# Recognition of a fibrinogen C-terminal domain by a minibinder

An arginine is the most distinctive residue of this site, heading a loop that continues through glycine, cysteine, serine and asparagine, with aromatic side chains nearby. The target is a fibrinogen C-terminal domain-containing protein from Macrostomum lignano, and its partner is an 86-residue minibinder. All structures here, and all verdicts on whether binding rises, falls or holds, come from computation rather than measurement.

Target sequence: QTDARLSACRKVCRGSKLFCVFQQRLTDSVNFSRPWPDYVSGFGDEDNFWIGLELLSLITSLSNSTLRAELFDWSDAMFSAEYLGFVVKNASTQYTMDYAGFLSANSNVTGDSLSLCRGEKFSTMDRDNDNFGGSCSLIYHGAAGWWFRGCSNVNPNGWMTSGQVDNFPKAVHWYSVHGNKNSLKAVRLLVQLPTEGP

Starting binder: QSFKSLAKKIFSNLIIHGSSDSDDEEEYERQAKKLGITLEEYKRLVKIYRGFGDRAEELAEKAIENEEYITPPMFDIIEKIQKRQQ

Predicted complex (target, then binder):
């Protein structure tokens, strides 16, 4: 059963690690301004998708996982950020996310842009679990789902744009890649799969 | 006044005054006047600062040194203040 669901995700290798692609943004063909049930179960198409919090939580519960973000600017340069000990807890915690540390050695960005979101519950346009006292999703992040705390300096589920523009903070952006006023061309988020043993 | 200079002034104030357990309107007025901003602007900054919880001072100190730690609500307010004052 577990193997069947893990087999459904797109797998990629980076160095010695096997990853599941749990989110990808290549075009604007899929609306990421989605309610809580969609973020829990997953949505999208072959090119633009979110795998679902339920499956993501399962994957991170099976072993010590690395989160890898792959971020593409409008010059097609790729930037990566890796986080050790990435976990997404189950539904009883509103899918609280945490990680043990930013792995600068495997990253080509200088900052930990996720640090504000560390330890936070997931929120969507219709489910406000953030620490802000108002909906970070609705007010700031273009109705995106994410682990907001007063809010976030990354918005991978935000609005796709037509070129590098300042739609801060609604557009897809990641602060340590060109700041918060420069939208990204594409995003891919990876979660390390359990090793299958020798 | 540059964005960075204004942000540093605001975060320095919030580290000293923003975690008070009191919502004393007169104290807010004094601090807003000291910073050269409106009472409503200061109240919003304090509310956002307190929303960081136990990490408020840590994140504010980091924000003084690195804009990466200036969150969208803070950035939005500070940018509007800067533009209004110009």
């Amino acid at each position: 059963q577990t193997d069947a669901r893990l087999s459904a995700c797109r797998k990629v290798c980076r160095g010695s690690k096997l990853f599941c692609v749990f989110q990808q943004r290549l075009t604007d063909s899929v609306n990421f301004s989605r309610p809580w049930p969609d973020y829990v179960s997953g949505f999208g198409d072959e090119d633009n998708f979110w795998i679902g919090l339920e499956l993501l939580s399962l994957i991170t519960s099976l072993s010590n996982s690395t989160l890898r973000a792959e971020l593409f600017d409008w010059s097609d340069a790729m930037f990566s950020a890796e986080y050790l000990g990435f976990v997404v807890k189950n539904a009883s915690t509103q899918y609280t996310m945490d990680y043990a540390g930013f792995l600068s050695a495997n990253s080509n960005v200088t900052g930990d842009s996720l640090s504000l979101c560390r330890g936070e519950k997931f929120s969507t346009m219709d489910r406000d679990n953030d620490n802000f006292g108002g909906s970070c999703s609705l007010i700031y992040h273009g109705a995106a789902g994410w682990w907001f705390r007063g809010c976030s300096n990354v918005n991978p589920n935000g609005w796709m744009t037509s070129g590098q523009v300042d739609n801060f903070p609604k557009a897809v952006h990641w602060y340590s890649v060109h700041g918060n006023k420069n939208s990204l061309k594409a995003v891919r988020l990876l979660v390390q799969l359990p090793t299958e043993g020798p | 006044q540059s964005f960075k200079s204004l942000a540093k002034k605001i975060f320095s104030n919030l580290i000293i005054h923003g975690s008070s357990d009191s919502d004393d309107e007169e104290e807010y007025e004094r601090q807003a006047k000291k910073l050269g901003i409106t009472l409503e602007e200061y109240k919003r900054l304090v509310k956002i600062y307190r929303g960081f919880g136990d990490r408020a001072e840590e994140l504010a100190e980091k924000a003084i040194e690195n804009e990466e730690y200036i969150t969208p609500p803070m950035f939005d307010i500070i940018e509007k203040i800067q533009k209004r004052q110009q």

In the starting model, the binder's third helix lies against target F132, L116 and G150. A binder loop carries E68 to target residues 111 to 113, and the fifth helix meets target Y140, F168 and K181. Each candidate is made from the baseline, the best design so far, and compared with it. All changes are in the binder.

1. Carrying E67I, the binder is predicted to bind less well than the baseline. The loop residue E67 only grazes target Y175, and with isoleucine there the complex cannot be modelled reliably. So faint a contact does not explain the loss, and the change is dropped.

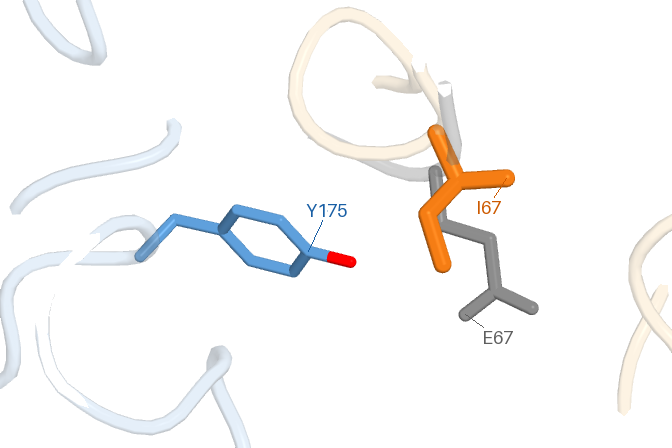
Binder change E67I near target Y175, with the old side chain gray, the new one orange and target residues blue. These views use one predicted model apiece and draw its polar contacts as dashes; the discussion ignores those that don't recur across predictions.

2. E67R+Y69Q produces looser predicted binding than the baseline. Both loop residues start with marginal contacts, E67 with target Y175 and Y69 with target D112, S115 and N153. Reversing the charge and removing the ring leaves the binder's placement uncertain. Either change could be responsible, and neither is kept.

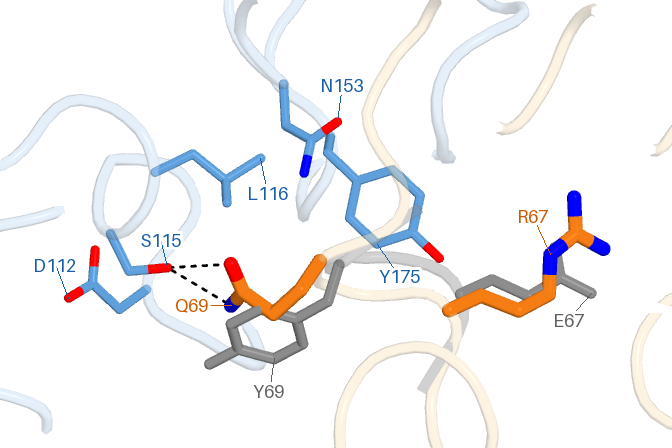
E67R+Y69Q with target D112, S115, L116, N153 and Y175.

3. G51N+E68L is expected to weaken binding. G51, in the third helix, just brushes target N131. E68 is far more involved, resting on target G111 and Y175 and hydrogen bonding to the backbone of D112 and S113 and to the S113 side chain. The candidate has no dependable binding geometry and is discarded. Leucine's inability to make those side-chain bonds is a plausible cause, though G51N may contribute.

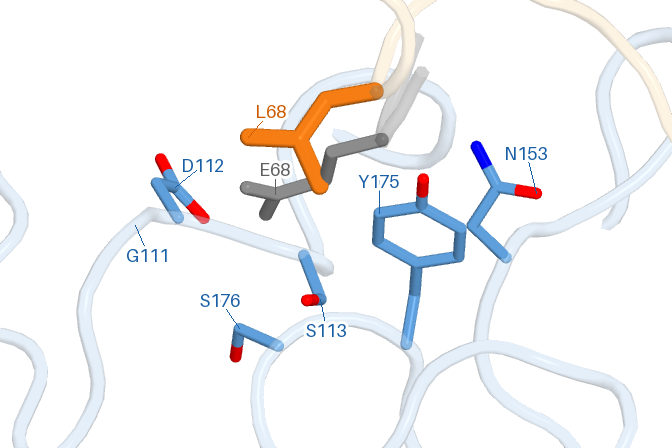
E68L with target G111, D112, S113, N153, Y175 and S176.

4. If F75Y goes ahead, the baseline is predicted to be roughly matched as a binder. Either ring, projecting from the fifth helix, lies against target F168 and K181. The added hydroxyl finds no steady partner, and the baseline stays.

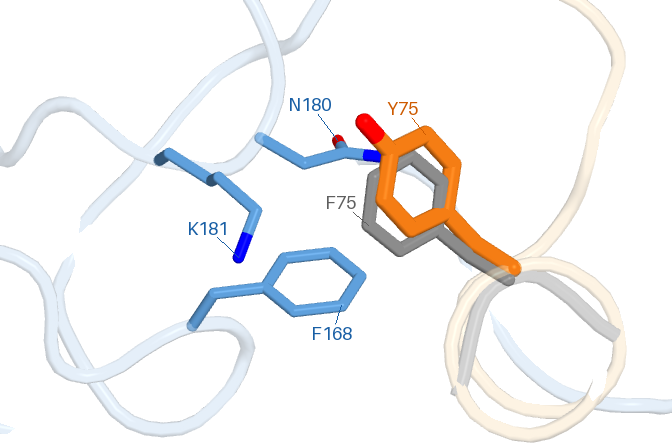
F75Y with target F168, N180 and K181.

5. The F75Q mutant should, by prediction, bind far more avidly than the baseline. Glutamine gives up the contact with target K181, keeps that with F168 and adds a hydrogen bond to N180. This spot seems to suit a flexible, polar side chain better than either ring. Elsewhere, binder R55 gains hydrogen bonds to target S115 and the R118 backbone, F52 moves from target L116 to R149, and E68 loses its backbone bond to target Y175, so some of the benefit may be indirect. This candidate becomes the baseline.

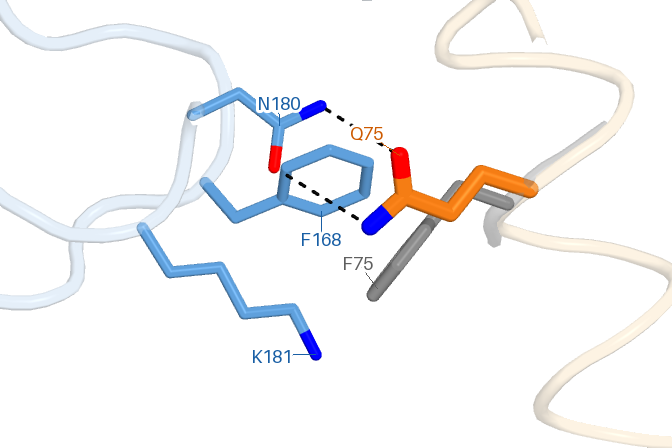
F75Q with target F168, N180 and K181.

6. With F52Y+D76E, computed binding improves over the baseline. In the third helix, Y52 keeps the backbone hydrogen bond to target R149 but loses the packing that F52 had with R149 and G150. In the fifth, D76 scarcely reaches target Y140 and F168, whereas E76, one methylene longer, lies against Y140 and hydrogen bonds to it. That reach is an attractive explanation, but the changes are not tested apart. Both are carried forward.

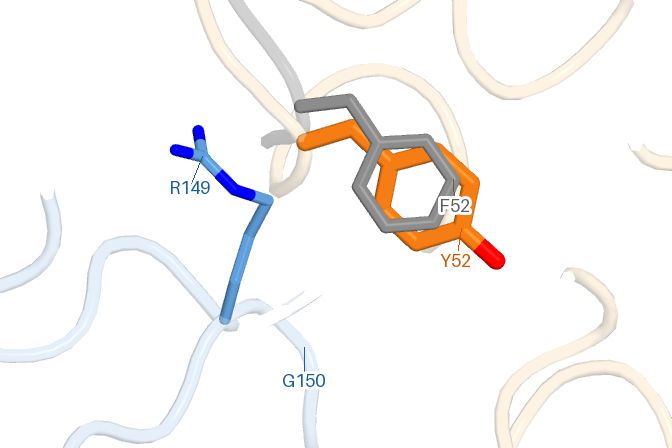
F52Y with target R149 and G150.

7. Carrying P72N+Q75N, the binder is severely impaired in predicted binding. P72, at the start of the fifth helix, nestles against target S152, F168 and P169, while Q75 bonds to N180. No trustworthy complex emerges with the asparagines. One removes a rigid, nonpolar ring and the other shortens the amide's reach, so either could do the damage. The baseline stands.

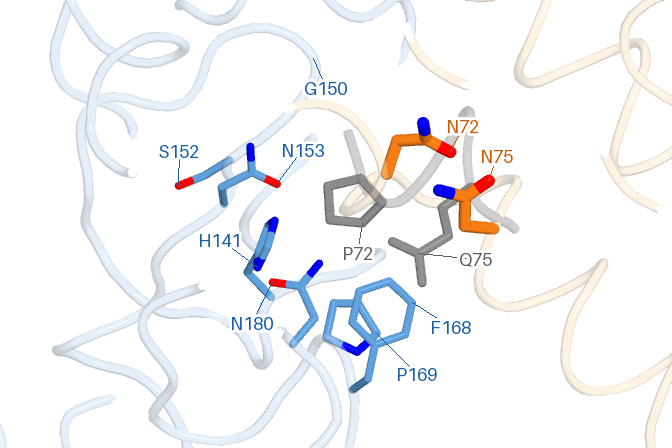
P72N+Q75N with target H141, G150, S152, N153, F168, P169 and N180.

8. R55Q+P73E produces much looser modelled binding than the baseline. In its loop, Q55 retains the bond to the target S115 backbone and touches L116 and R149, but loses the bond that R55 made to the R118 backbone. P73 fits among target F132, Y140, G150 and C151. E73 keeps Y140 and C151 and bonds to the C151 backbone, but loses F132 and G150, and binder residues 68 to 70 also shed contacts. A charge is probably ill suited to this aromatic patch, although R55Q may share the blame. Both changes are dropped.

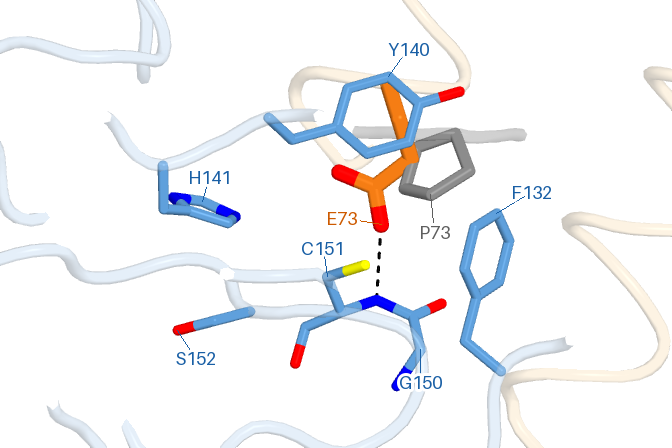
P73E with target F132, Y140, H141, G150, C151 and S152.

9. Y69W+P73N is expected to weaken binding greatly. Y69 rests on target S115 in the baseline, and P73 occupies the patch by F132 and Y140. With a larger ring at the first position and a polar amide at the second, the model cannot place the binder with confidence. Losing the proline's fit is a likely but unisolated cause, and the candidate is set aside.

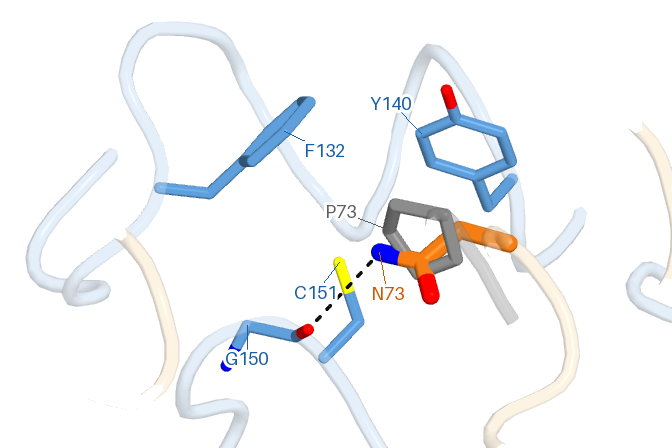
P73N with target F132, Y140, G150 and C151.

10. If Y52F+E79Y goes ahead, the baseline is predicted to remain the better binder by a wide margin. F52 keeps its backbone bond to target R149 and regains packing there, and P72 picks up target Y140. In the fifth helix, however, Y79 merely leans on target K181, where E79 formed a salt bridge. The lost charge pair is the likelier cause, since F52 served in earlier baselines, but the reversion may also cost something. Neither change is kept.

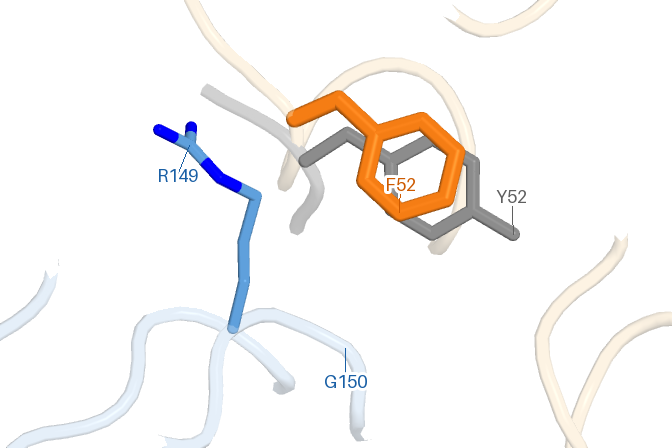
Y52F with target R149 and G150.

11. The P73Q+E79R mutant is predicted to bind far less avidly than the baseline. It replaces the proline beside target F132 and Y140 with a flexible amide, and turns the acidic partner of target K181 into a like charge. No reliable arrangement is found. Poorer packing and repulsion are both plausible, and the baseline is retained.

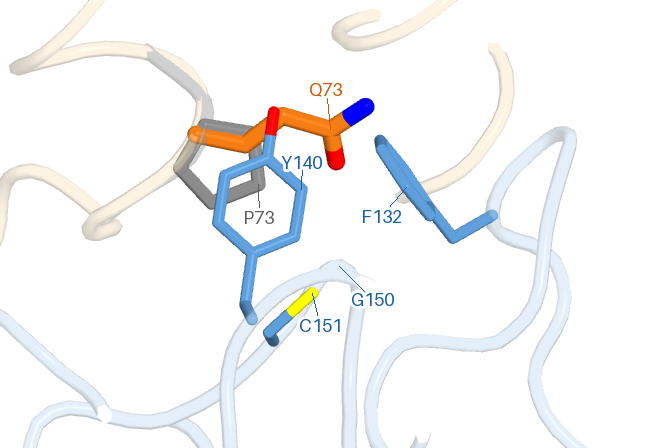
P73Q, laid onto the earlier design's pose, with target F132, Y140, G150 and C151.

12. With I48T, computed binding deteriorates versus the baseline. This third-helix position now only skims target F132, whether it holds isoleucine or the smaller, more polar threonine. The contacts do not account for the decline, and the candidate is not adopted.

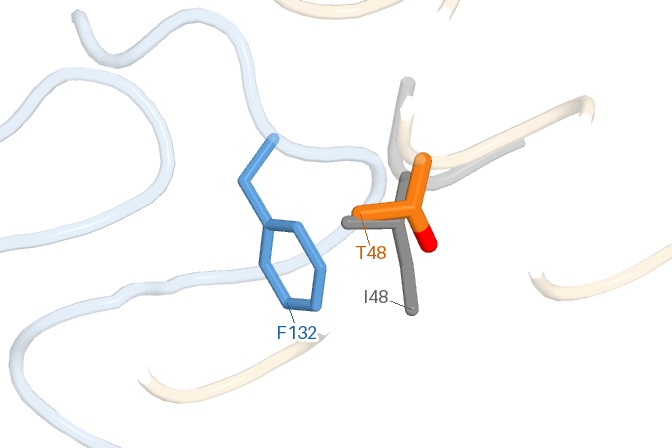
I48T beside target F132.

13. Carrying K47R+I48T, the binder is improved in predicted binding over the baseline. Neither lysine nor arginine at position 47 touches the target steadily, and T48 still only skims F132. The differences lie further along: binder G51 gains a backbone-to-backbone hydrogen bond with target G150, and D54 forms a salt bridge with target R149 while approaching the like charge of E120. Since I48T alone is unfavorable, K47R makes the difference in this pairing, perhaps by adjusting how the third helix sits. Both changes enter the baseline.

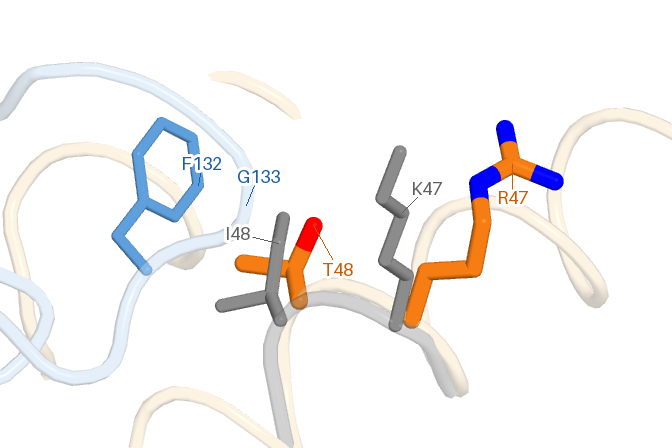
K47R+I48T with target F132 and G133.

14. E68R produces much looser predicted binding than the baseline. Arginine keeps hydrogen bonds with the target D112 backbone and N153, and packs against D112 and Y175, but loses G111 and the bond to the S113 backbone. The binder shifts: R44 and T48 find new contacts, while G51 and Y52 lose their bonds to target G150 and R149. Despite its acidic D112, this target loop appears to prefer a carboxylate, which can accept hydrogen bonds from backbone amides. E68 stays.

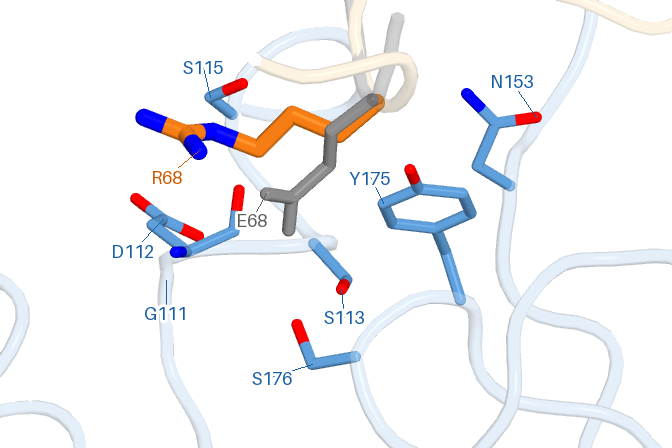
E68R with target G111, D112, S113, S115, N153, Y175 and S176.

15. D54I+R55N is expected to weaken binding. In the baseline, D54 pairs with target R149, while R55 lies along that arginine and bonds to target S115 and R118. Neither replacement holds any steady contact. Binder R44 and R47 gain contacts around target F132, but G51, Y52 and L59 lose theirs with G150, R149 and L116. Removing the like-charge pairings with E120 and R149 apparently does not repay these losses, and the changes are dropped.

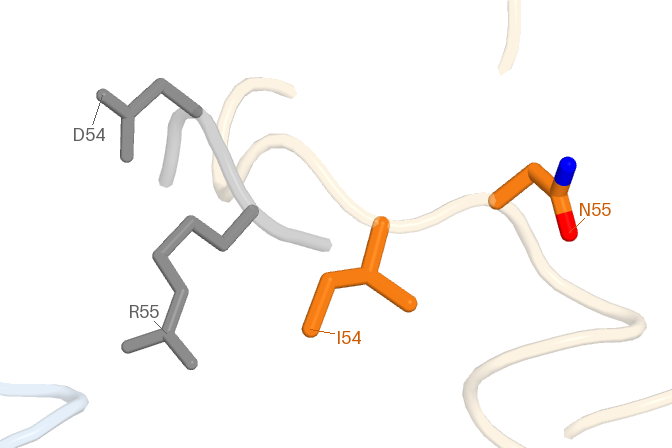
D54I+R55N, with the old binder laid onto the new pose and no target residue near enough to be drawn.

16. If T71K+P73M goes ahead, the baseline is predicted to remain much the better binder. The loop residue T71 tucks against target L116 and G150 and hydrogen bonds to the G150 backbone, which P73 also flanks. With long, flexible chains at both positions, the complex is poorly defined. Methionine is nonpolar, so shape may matter as well as polarity at position 73, though lysine alone might explain the result. The baseline is unchanged.

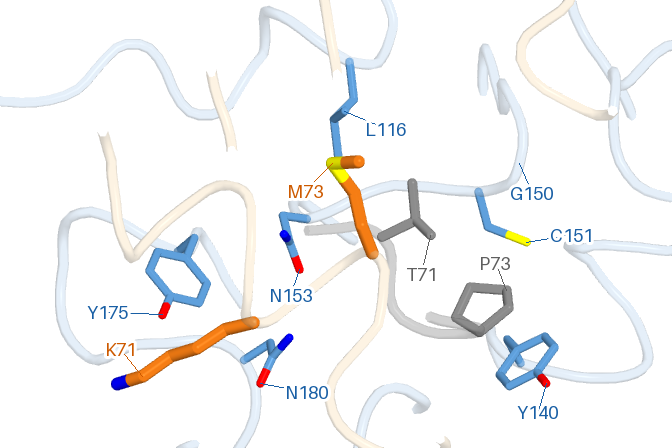
T71K+P73M, laid onto the earlier design's pose, with target L116, Y140, G150, C151, N153, Y175 and N180.

17. The R55Q+T71L mutant should bind far less avidly than the baseline, according to the model. Glutamine shortens the side chain that spans target S115 and R118, and leucine removes the hydroxyl beside the G150 backbone. The binder has no convincing placement. Lost hydrogen bonding at either position could be responsible, and the candidate is discarded.

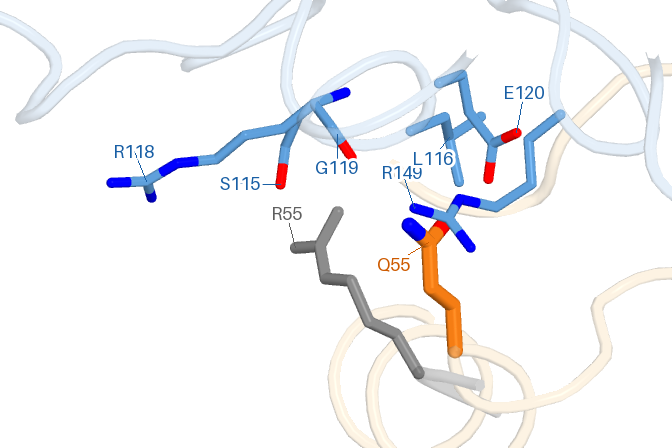
R55Q, laid onto the earlier design's pose, with target S115, L116, R118, G119, E120 and R149.

18. With Y52H+E68R, computed binding deteriorates sharply versus the baseline. Y52 bonds to target R149 through its backbone, which histidine could in principle also do, while E68 holds target D112 and S113. The complex can no longer be modelled with confidence. E68R is already very damaging alone, so little can be concluded about histidine, and neither change is kept.

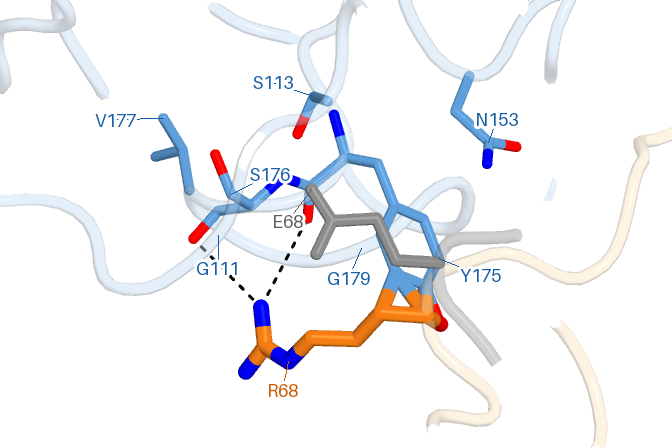
E68R with target G111, S113, N153, Y175, S176, V177 and G179.

The best design is candidate 13, which carries K47R+I48T+F52Y+F75Q+D76E. Its interface is modelled with confidence, and it is predicted to bind far better than the starting binder.

Final binder: QSFKSLAKKIFSNLIIHGSSDSDDEEEYERQAKKLGITLEEYKRLVRTYRGYGDRAEELAEKAIENEEYITPPMQEIIEKIQKRQQ

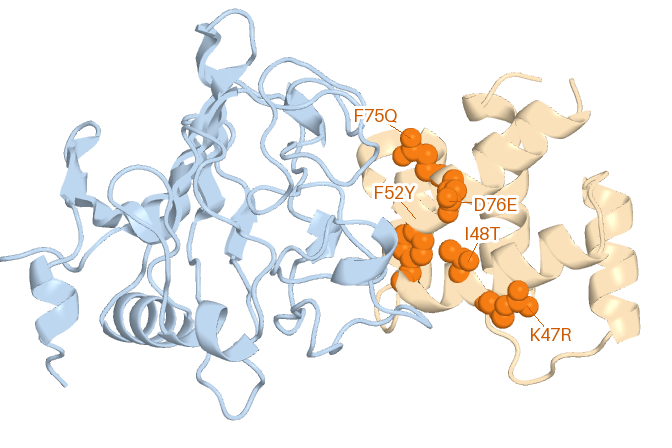
The whole final complex, with the target pale blue, the binder pale orange and the side chains that differ from the start as orange spheres.

## What the target asks of a binder

The predictions favor a binder that follows the target loop from R149 to N153 closely, with backbone hydrogen bonds from G51, Y52 and I70, a small hydroxyl-bearing side chain at 71, and prolines at 72 and 73 against target F168, P169, F132 and Y140. Around this core they favor well-placed polar groups: glutamate at 68 for the backbone of target D112 and S113, aspartate at 54 for R149, arginine at 55 for S115 and R118, glutamine at 75 for N180, glutamate at 76 for Y140, and glutamate at 79 for K181. Of these, only positions 68 and 75 are tested singly, so the other preferences are inferred from contacts and paired changes.

The predictions disfavor arginine at 68, an aromatic ring in place of glutamine at 75, and every candidate that replaces either proline, T71, R55 or E79. Positions with little or no contact also deserve care: isoleucine at 67 is unfavorable, and threonine at 48 is favored only in the company of arginine at 47.